The starting design is an antibody Fv set against the bacterial phosphocarrier protein HPr, with both variable domains gathered around a helical patch and a neighboring strand.

HPr sequence: MVSRIIEITNKSGLHVRPAARLSKAAEHCSSKVEIVYEGTVINAKSLLNIVSKAIAKGTEVELRCTGTNEEEDLEYMAEAFQNLE

Starting design: VH: DVQLQESGPSLVKPSQTLSLTCSVTGDSLSNLISSWIRKFPGNRLEYMGYVLSSGYIDYNPSLKSRISITRDTSKNQYYLDLNSVTTEDTATYYCANGLFDYWGQGTLVTVSA VL: DIVLTQSPATLSVTPGNSVSLSCRASQSVSNFLHWYQQKSHESPRLLIKYATQRASGIPSRFRGRGRGTRFRLSINSVETEDFGMYFCQQIYDSPVTFGGGTKLEIK

Computed backbone of the complex, before any changes:
């Protein structure tokens, strides 16, 4: 398992559209992809999980990847966070 | 408050397409996650899928080859098409919105020759 | 698919007494577990969201607890209007799944 702290920088935060882009990016990963926020483990492959917490701009979350390709998948997902609108 | 109402035929023949409409009032579809759920005889609930305002769709893998969920934001309606039905598709069909906060009344659809 | 197992299948209770319903997940669903009530000829009604949070308008006699794989719904001082079916639901992983239900009936 590898992890990284990510600050949410896009204007709308993890609203429906950015959440859909993150879940789609996570589906491309072979790793288990999780977002940890306020003690809750969020399944990043689930749009419903991501939107349920209404995570706003300026919030820090832990991006966690577990699997054979965990380091590659962590970088891929971190980049996906950077490209949110 | 958001209100949902299912409409469509109550009887469908095997091998036909089951087509239902959900009419939404109290909020725009553009603000909602729009889903379909069904309840079989014997009280088993099954999630069918959802559609977003953007057109993004998630389908239950068990239905993926037969299901289509579409929407018409100008009418504030969304739709279920289930192809090639059998008697095992007999169920009460519900539309639901948000994170399953709002449910329609449900409509019983019987698949019978 | 994540399987949710509810127990007991049927629970008979005298109004005024308290009950506890169980939902167990085949793998962790974190706190993404909801509870619904469904009375005869009605649609499901959301009672508890995210394992512990009462939905709007839900009386305080309904309380949820649990995390991960084990969840409970408690109803303190059951009222006659509380009889019906109770379902748990997970939205942690696709597809969304429901438990088989617990029927709460008058003793």
């Amino acid at each position: 398992m590898v992890s990284r702290i990510i600050e949410i920088t896009n204007k709308s935060g993890l609203h429906v559209r950015p959440a859909a882009r993150l879940s789609k990016a996570a589906e491309h990963c072979s790793s288990k992809v999780e977002i940890v926020y306020e003690g809750t483990v969020i399944n990043a492959k689930s749009l419903l999980n991501i939107v349920s917490k209404a995570i706003a701009k300026g919030t820090e979350v832990e991006l966690r990847c577990t699997g054979t390709n965990e380091e590659e998948d962590l970088e891929y997902m971190a980049e996906a966070f950077q490209n949110l609108e | 408050d958001v209100q949902l109402q299912e409409s469509g035929p109550s009887l469908v023949k095997p091998s036909q397409t089951l087509s239902l409409t959900c009419s939404v009032t109290g909020d725009s579809l553009s603000n909602l996650i729009s889903s379909w759920i069904r309840k079989f005889p014997g009280n088993r609930l099954e999630y069918m899928g959802y559609v977003l305002s953007s057109g993004y769709i998630d389908y239950n893998p068990s239905l993926k080859s037969r299901i289509s969920i579409t929407r018409d934001t100008s009418k504030n309606q969304y739709y279920l098409d289930l192809n090639s039905v059998t008697t095992e598709d007999t169920a009460t069909y519900y539309c639901a919105n948000g994170l399953f906060d709002y449910w329609g009344q449900g409509t019983l659809v019987t698949v019978s020759a | 698919d994540i399987v949710l197992t509810q127990s007991p299948a049927t629970l008979s209770v005298t109004p005024g007494n308290s009950v506890s319903l169980s939902c167990r997940a085949s793998q962790s669903v974190s706190n993404f577990l909801h509870w619904y009530q469904q009375k005869s000829h009605e649609s499901p009604r959301l009672l508890i969201k995210y394992a512990t949070q009462r939905a709007s308008g839900i009386p305080s006699r309904f309380r949820g607890r649990g995390r991960g794989t084990r969840f409970r719904l408690s109803i303190n001082s059951v009222e006659t209007e509380d009889f019906g079916m109770y379902f748990c639901q997970q939205i942690y992983d696709s597809p969304v799944t429901f438990g088989g239900g617990t029927k709460l009936e008058i003793k």

Numbering runs sequentially along each chain. Binder residues carry a VH or VL label, and all others belong to HPr. The structures here are computed, so every effect on binding is a prediction and none is a measurement.

VH Ile33, Tyr50, Leu99 and Phe100 join VL Ile91 around HPr's Leu48, while VH Leu52 and Tyr56 meet Leu47. VL Phe32 spans Thr40 and Ile42 on the strand and Asn49 and Lys53 on the helix, and VL Tyr50 rests against Ser52. Hydrogen bonds run from VL Ser30 to Val41 and from CDR-L3 to Asn43, Ser46 and Asn49. Each candidate is built on, and compared with, the best design so far, called the baseline.

What does VL Y50Q do in CDR-L2?

Prediction: The calculation favors it. The tyrosine simply lies against Ser52, whereas glutamine hydrogen-bonds to the Ser52 backbone and to Lys53, also resting along that lysine. VL Asn31 gains a bond to Lys53 too. A flexible amide seems to suit this polar stretch of helix better than a ring. The swap joins the baseline.

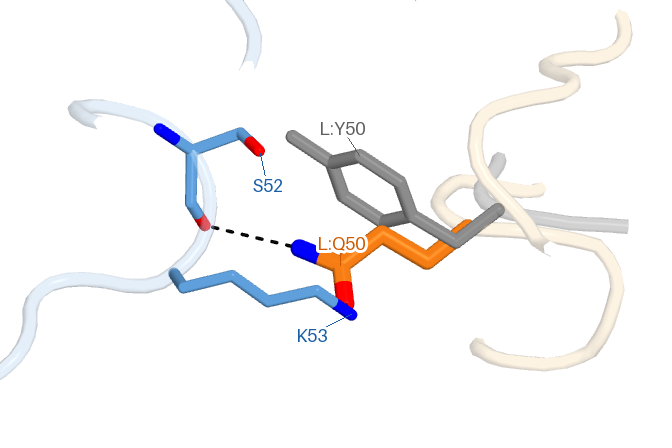
VL Y50Q beside Ser52 and Lys53, with the old side chain gray, the new one orange and target residues blue. The close-ups each come from a single predicted structure, whose polar contacts are dashed; the description keeps to bonds found in a majority of the models.

How do VH L32P/VL D93G fare together?

Prediction: The pair is expected to help. In CDR-H1, proline touches Val16, where leucine had no lasting contact. In CDR-L3, glycine gives up the aspartate's hydrogen bond to Asn43, and elsewhere VH Ile33 and Leu52 leave Leu47. Proline stiffens a loop and glycine loosens one, but neither is tested alone, so the credit cannot be assigned. Both are carried forward.

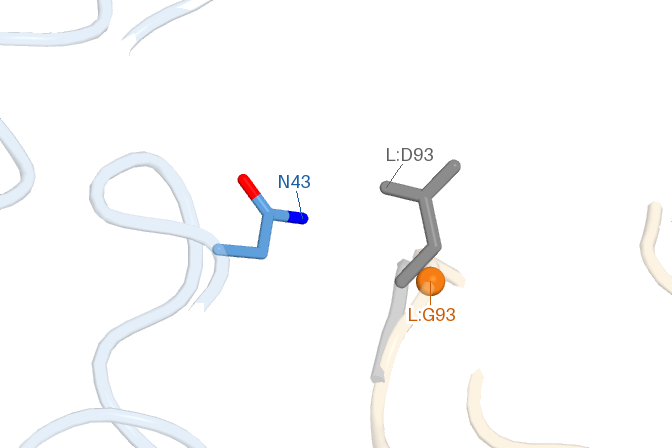
VL D93G with HPr's Asn43.

What happens with VH Y50T in CDR-H2?

Prediction: This candidate is disfavored by the calculation. Tyrosine sits against Leu48, which the shorter threonine only grazes. VH Tyr47 picks up contact with Leu48, but VH Ile33 and VL Ile91 lose theirs. The ring's reach probably helps enclose this leucine. The baseline keeps its tyrosine.

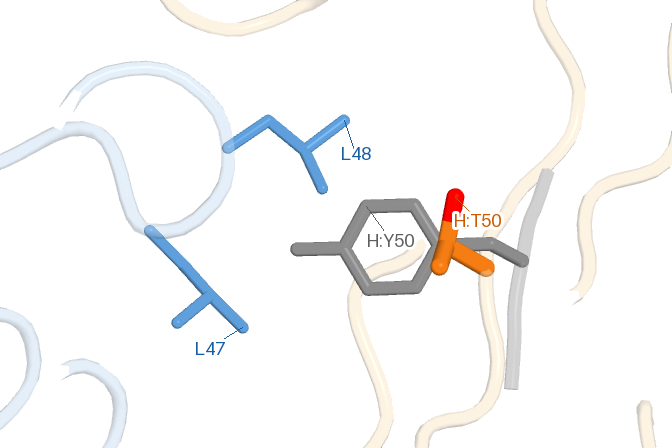
VH Y50T near Leu47 and Leu48.

And VH L99R, in CDR-H3?

Prediction: It is expected to hurt. The leucine covers Leu48, Val51 and Ser52, while arginine finds no stable partner. A long, charged side chain appears poorly matched to this largely nonpolar surface, and new contacts from CDR-H2 to Leu47 do not make up the loss. Leucine stays.

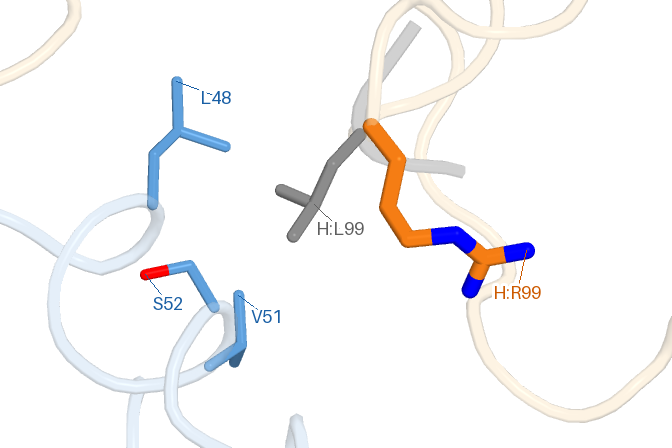
VH L99R with Leu48, Val51 and Ser52.

What comes of VH F100L/VL I91V, one swap in each CDR3?

Prediction: The calculation strongly disfavors the pair. VH Phe100 only brushes Leu48 in the baseline, and leucine loses even that. VL Val91 keeps the backbone bond to Asn49 and adds one to Ser46, but lacks isoleucine's contact with Leu48. VH Leu99 also lets go of Leu48. Thinner cover there is a plausible cause, though this candidate cannot separate the swaps. Neither is kept.

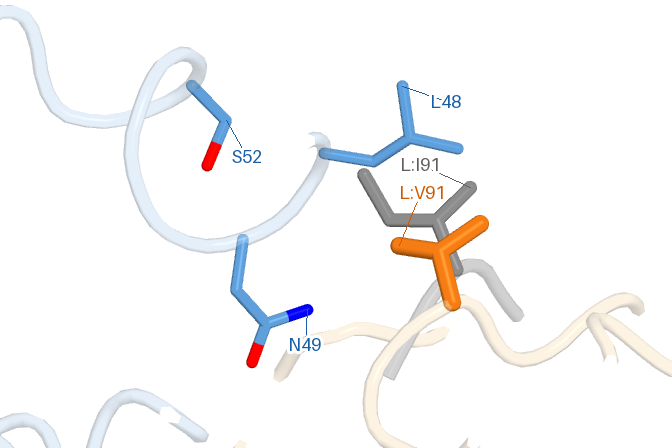
VL I91V with Leu48, Asn49 and Ser52.

How about VH Y50F/VL F32L, in CDR-H2 and CDR-L1?

Prediction: Together they are expected to hurt badly. VH Phe50 still meets Leu48, as tyrosine did. The visible change is at VL 32, where leucine retains Asn49 but drops Thr40, Ile42 and Lys53. VL Tyr92 shifts its backbone bond from Asn43 to Asn49, and VH Leu99 loses Leu48. The contacts point toward the VL swap without clearing the lost VH hydroxyl. The baseline stands.

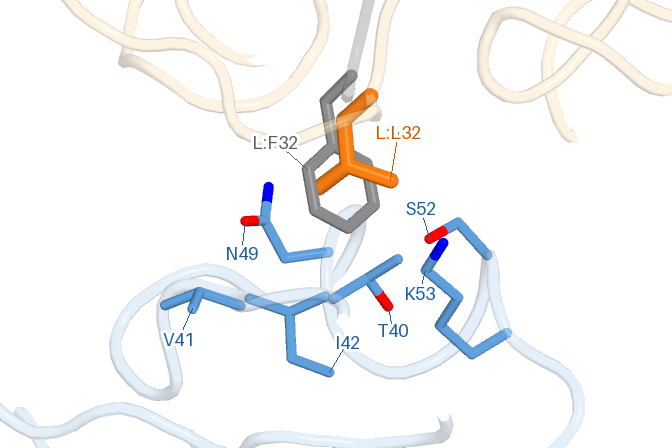
VL F32L among Thr40, Ile42, Asn49 and Lys53.

What does the calculation make of VH Y50D?

Prediction: It is heavily disfavored. Aspartate makes only glancing contact with Leu48, in place of the ring's firm one. It also brings a charge next to a hydrophobic side chain, where shedding water is costly, which may be why it fares worse than threonine. The swap is dropped.

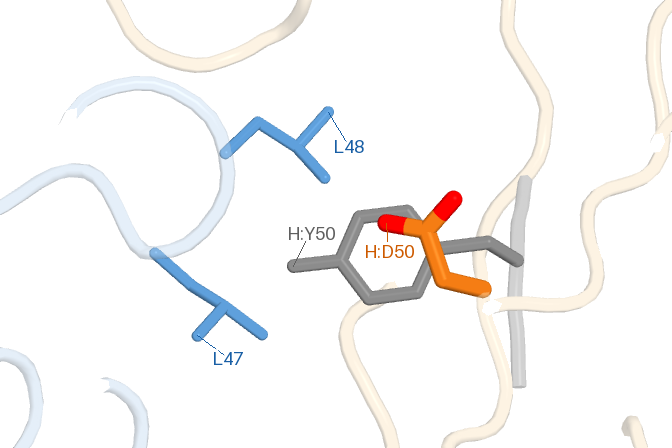
VH Y50D beside Leu47 and Leu48.

And VH Y50I at the same position?

Prediction: Isoleucine is expected to hurt. It is nonpolar, yet it only skims Leu47 and Leu48. Taken with threonine and aspartate, this suggests that the position needs the length and breadth of a ring, and that hydrophobicity alone is not enough. Tyrosine remains.

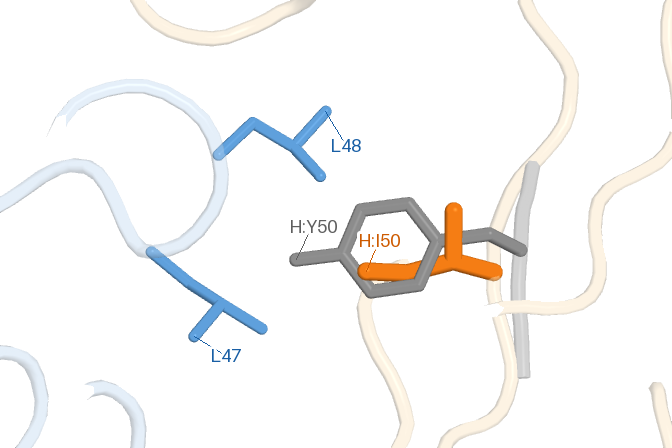
VH Y50I with Leu47 and Leu48.

What is the effect of VH G55E, further along CDR-H2?

Prediction: This swap is favored by the calculation. Glycine has no regular contact, while the glutamate residue hydrogen-bonds to Lys24 through its backbone. VH Tyr56 now lies against Lys24, and VH Ile33 and Tyr50 reach Leu47. No salt bridge appears, so the gain may come from how the loop settles, perhaps aided by a negative charge in the lysine's vicinity. Glutamate enters the baseline.

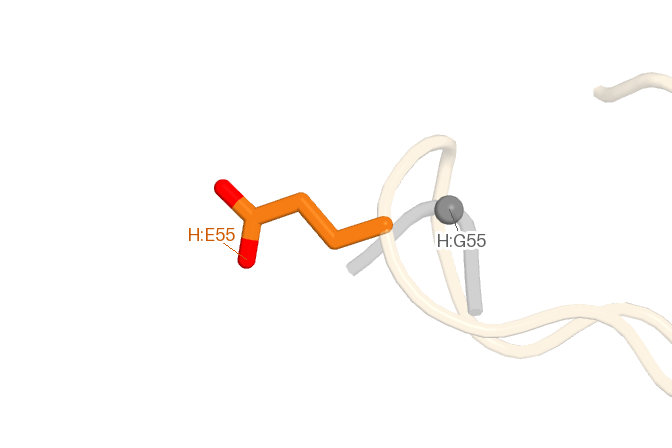
VH G55E, with the old binder laid onto the new pose and no target residue close enough to be drawn.

How does VL S30T fare in CDR-L1?

Prediction: It is expected to hurt considerably. Threonine preserves serine's hydrogen bond to the Val41 backbone and adds nonpolar contact with the same residue. The contacts do not explain so large a penalty for an extra methyl group. Serine is retained.

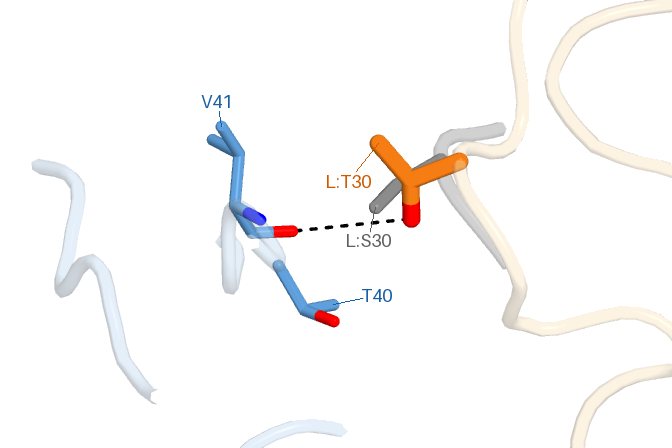
VL S30T next to Thr40 and Val41.

What about VH Y56H in CDR-H2?

Prediction: The calculation is essentially indifferent. Tyrosine lies against Lys24, whereas histidine meets Ala20, a turn away on the same helix, and VH Leu99 loses Val51. Either ring apparently finds a comparable resting place. With nothing gained, the baseline keeps tyrosine.

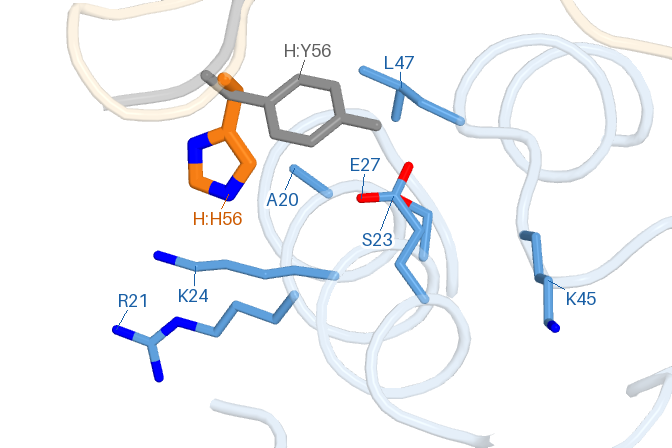
VH Y56H with nearby residues including Ala20, Lys24 and Leu47.

What follows from VL N31Q in CDR-L1?

Prediction: Little change is expected. Asparagine hydrogen-bonds to Lys53, while the longer glutamine bonds to Thr40 and rests against it, joined there by VL Phe32. This looks like an even trade of polar partners, and it is not carried forward.

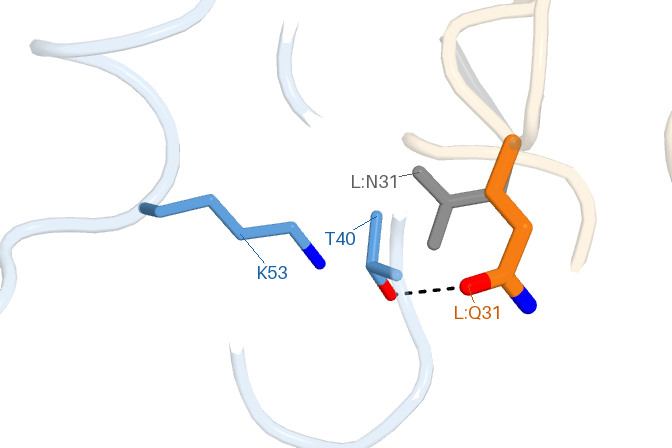
VL N31Q with Thr40 and Lys53.

And VH S30N, over in CDR-H1?

Prediction: It comes out about level with the baseline. Serine's backbone bond to His15 gives way to faint contact with His15 and Val16. The bond from VH Glu55 to Lys24 also goes, as does VH Leu99's hold on Leu48 and Val51, while VL Ser30 gains contact with Val41. The contacts leave unclear why these losses cost so little. Serine stays.

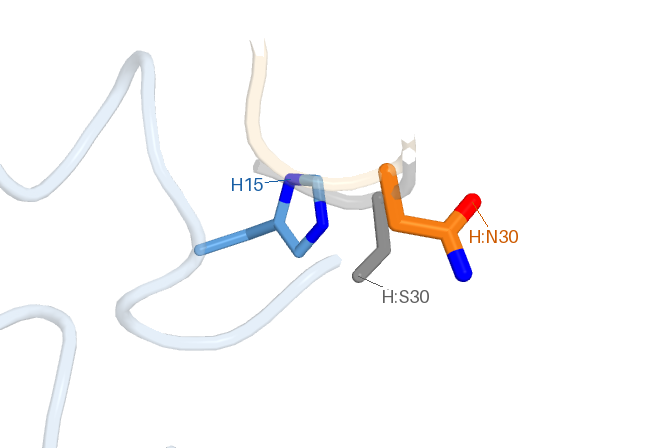
VH S30N beside His15.

What does VH F100L do on its own?

Prediction: The calculation disfavors it. The ring's light touch on Leu48 disappears, and neighboring VH Leu99 loses both Leu48 and Val51. Phenylalanine may matter mainly by positioning CDR-H3. The penalty is smaller than with VL I91V alongside, hinting that the valine added harm, although the baseline has since changed. The swap is set aside.

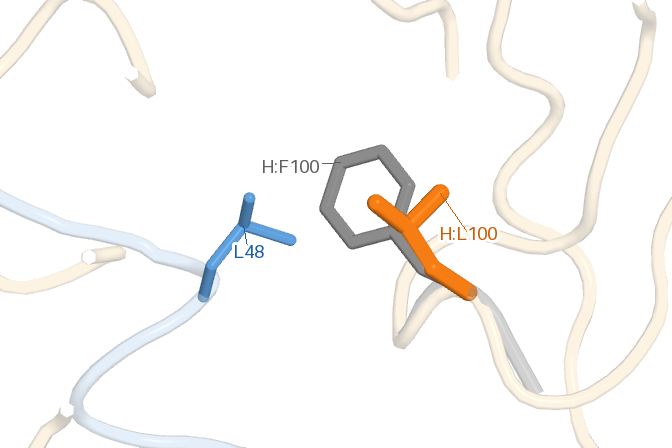
VH F100L near Leu48.

How does VL Y92E play out in CDR-L3?

Prediction: A large loss is expected. Tyrosine lies against Asn43 and bonds to it through its backbone. Glutamate turns to Asn49 instead, with both backbone and side-chain hydrogen bonds. Meanwhile VL Ser30 loses its bond to Val41, and VL Ile91 its bond to Asn49. The new bonds seem a poor substitute for a grip on the strand, and tyrosine is kept.

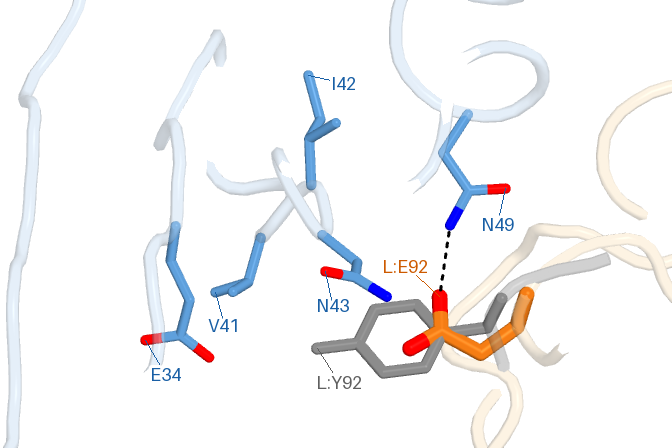
VL Y92E with Val41, Asn43 and Asn49 among the residues drawn.

What about VH S53D/F100Q, in CDR-H2 and CDR-H3?

Prediction: The pair is neither favored nor disfavored. Aspartate forms a salt bridge with Arg17, which serine barely reached, and VH Leu52 also meets that arginine. Glutamine, like leucine before it, has no lasting target contact, and VH Leu99 again loses Leu48 and Val51. A gain may be cancelling a loss, but neither swap is tested alone. The baseline is unchanged.

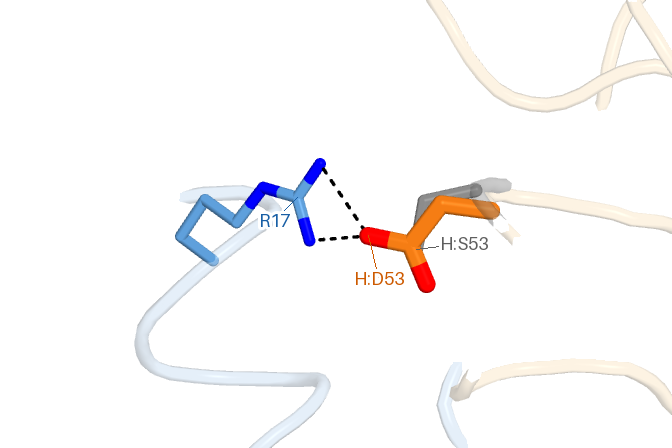
VH S53D with Arg17.

What happens with VL Y92L?

Prediction: It is strongly disfavored by the calculation. Leucine abandons Asn43 and makes a backbone bond to Asn49, and VL Ser30 again loses Val41. Since a charged and a nonpolar replacement show the same pattern, the missing tyrosine side chain is the likely cause. The swap is not adopted.

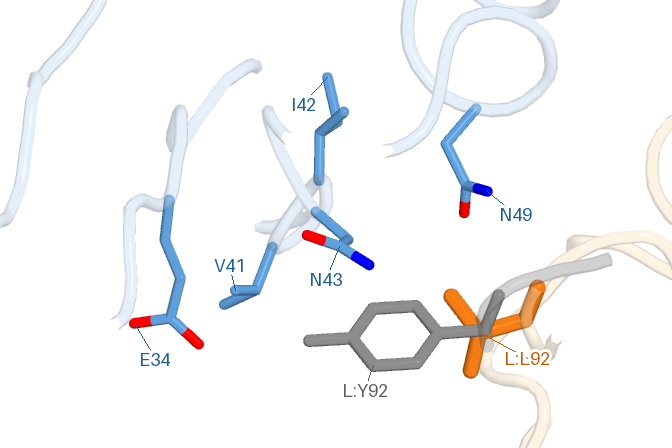
VL Y92L near Val41, Asn43 and Asn49.

And VL F32L by itself?

Prediction: This swap is expected to hurt. Phenylalanine bridges Ile42, Asn49 and Lys53, but leucine holds only Asn49. As in the earlier pairing, VL Tyr92 moves its backbone bond from Asn43 to Asn49 and VH Leu99 loses Leu48. The broad ring seems necessary to span strand and helix. That pairing fared worse, so VH Y50F may have had its own cost, though the baselines differ. Phenylalanine stays.

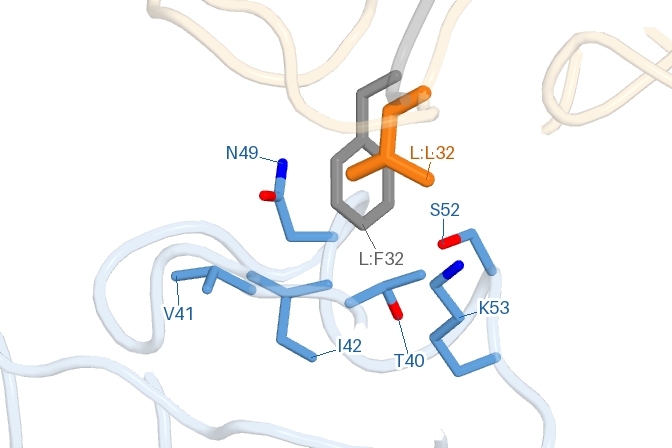
VL F32L with surrounding residues including Ile42, Asn49 and Lys53.

The best design overall carries VH L32P/G55E and VL Y50Q/D93G. The calculation favors it over the start by a wide margin and models its interface with confidence.

Final design: VH: DVQLQESGPSLVKPSQTLSLTCSVTGDSLSNPISSWIRKFPGNRLEYMGYVLSSEYIDYNPSLKSRISITRDTSKNQYYLDLNSVTTEDTATYYCANGLFDYWGQGTLVTVSA VL: DIVLTQSPATLSVTPGNSVSLSCRASQSVSNFLHWYQQKSHESPRLLIKQATQRASGIPSRFRGRGRGTRFRLSINSVETEDFGMYFCQQIYGSPVTFGGGTKLEIK

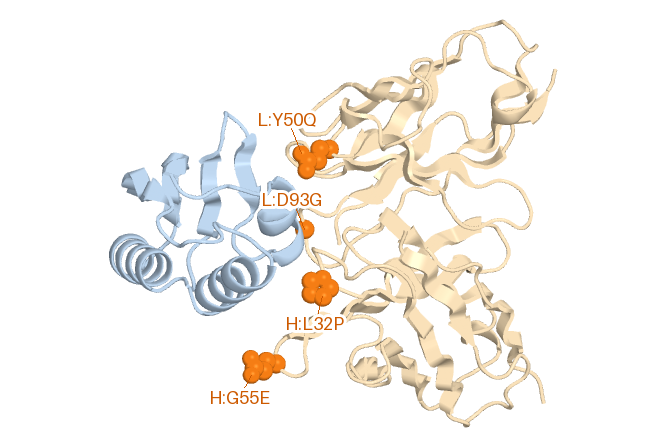
The final complex, with HPr pale blue, the binder pale orange and side chains that differ from the start as orange spheres.

At the center of this site, the predictions favor a nonpolar enclosure for Leu47 and Leu48: tyrosine at VH 50, leucine at VH 99 and phenylalanine at VH 100, accompanied by VH Ile33 and VL Ile91. Toward the strand they favor aromatic rings, with VL Phe32 spanning Ile42, Asn49 and Lys53 and VL Tyr92 against Asn43, alongside a small serine at VL 30 bonding to Val41.

The predicted gains lie around the rim. They come from glutamine at VL 50 for Ser52 and Lys53, glutamate at VH 55 toward Lys24, and VH Pro32 with VL Gly93 as a pair. VH 30, VH 56 and VL 31 tolerate the similar residues tried. The predictions argue against putting charge beside Leu48, shrinking the central rings or enlarging VL Ser30 to threonine, and they do not reward a new hydrogen bond that comes at the cost of the hold on the strand.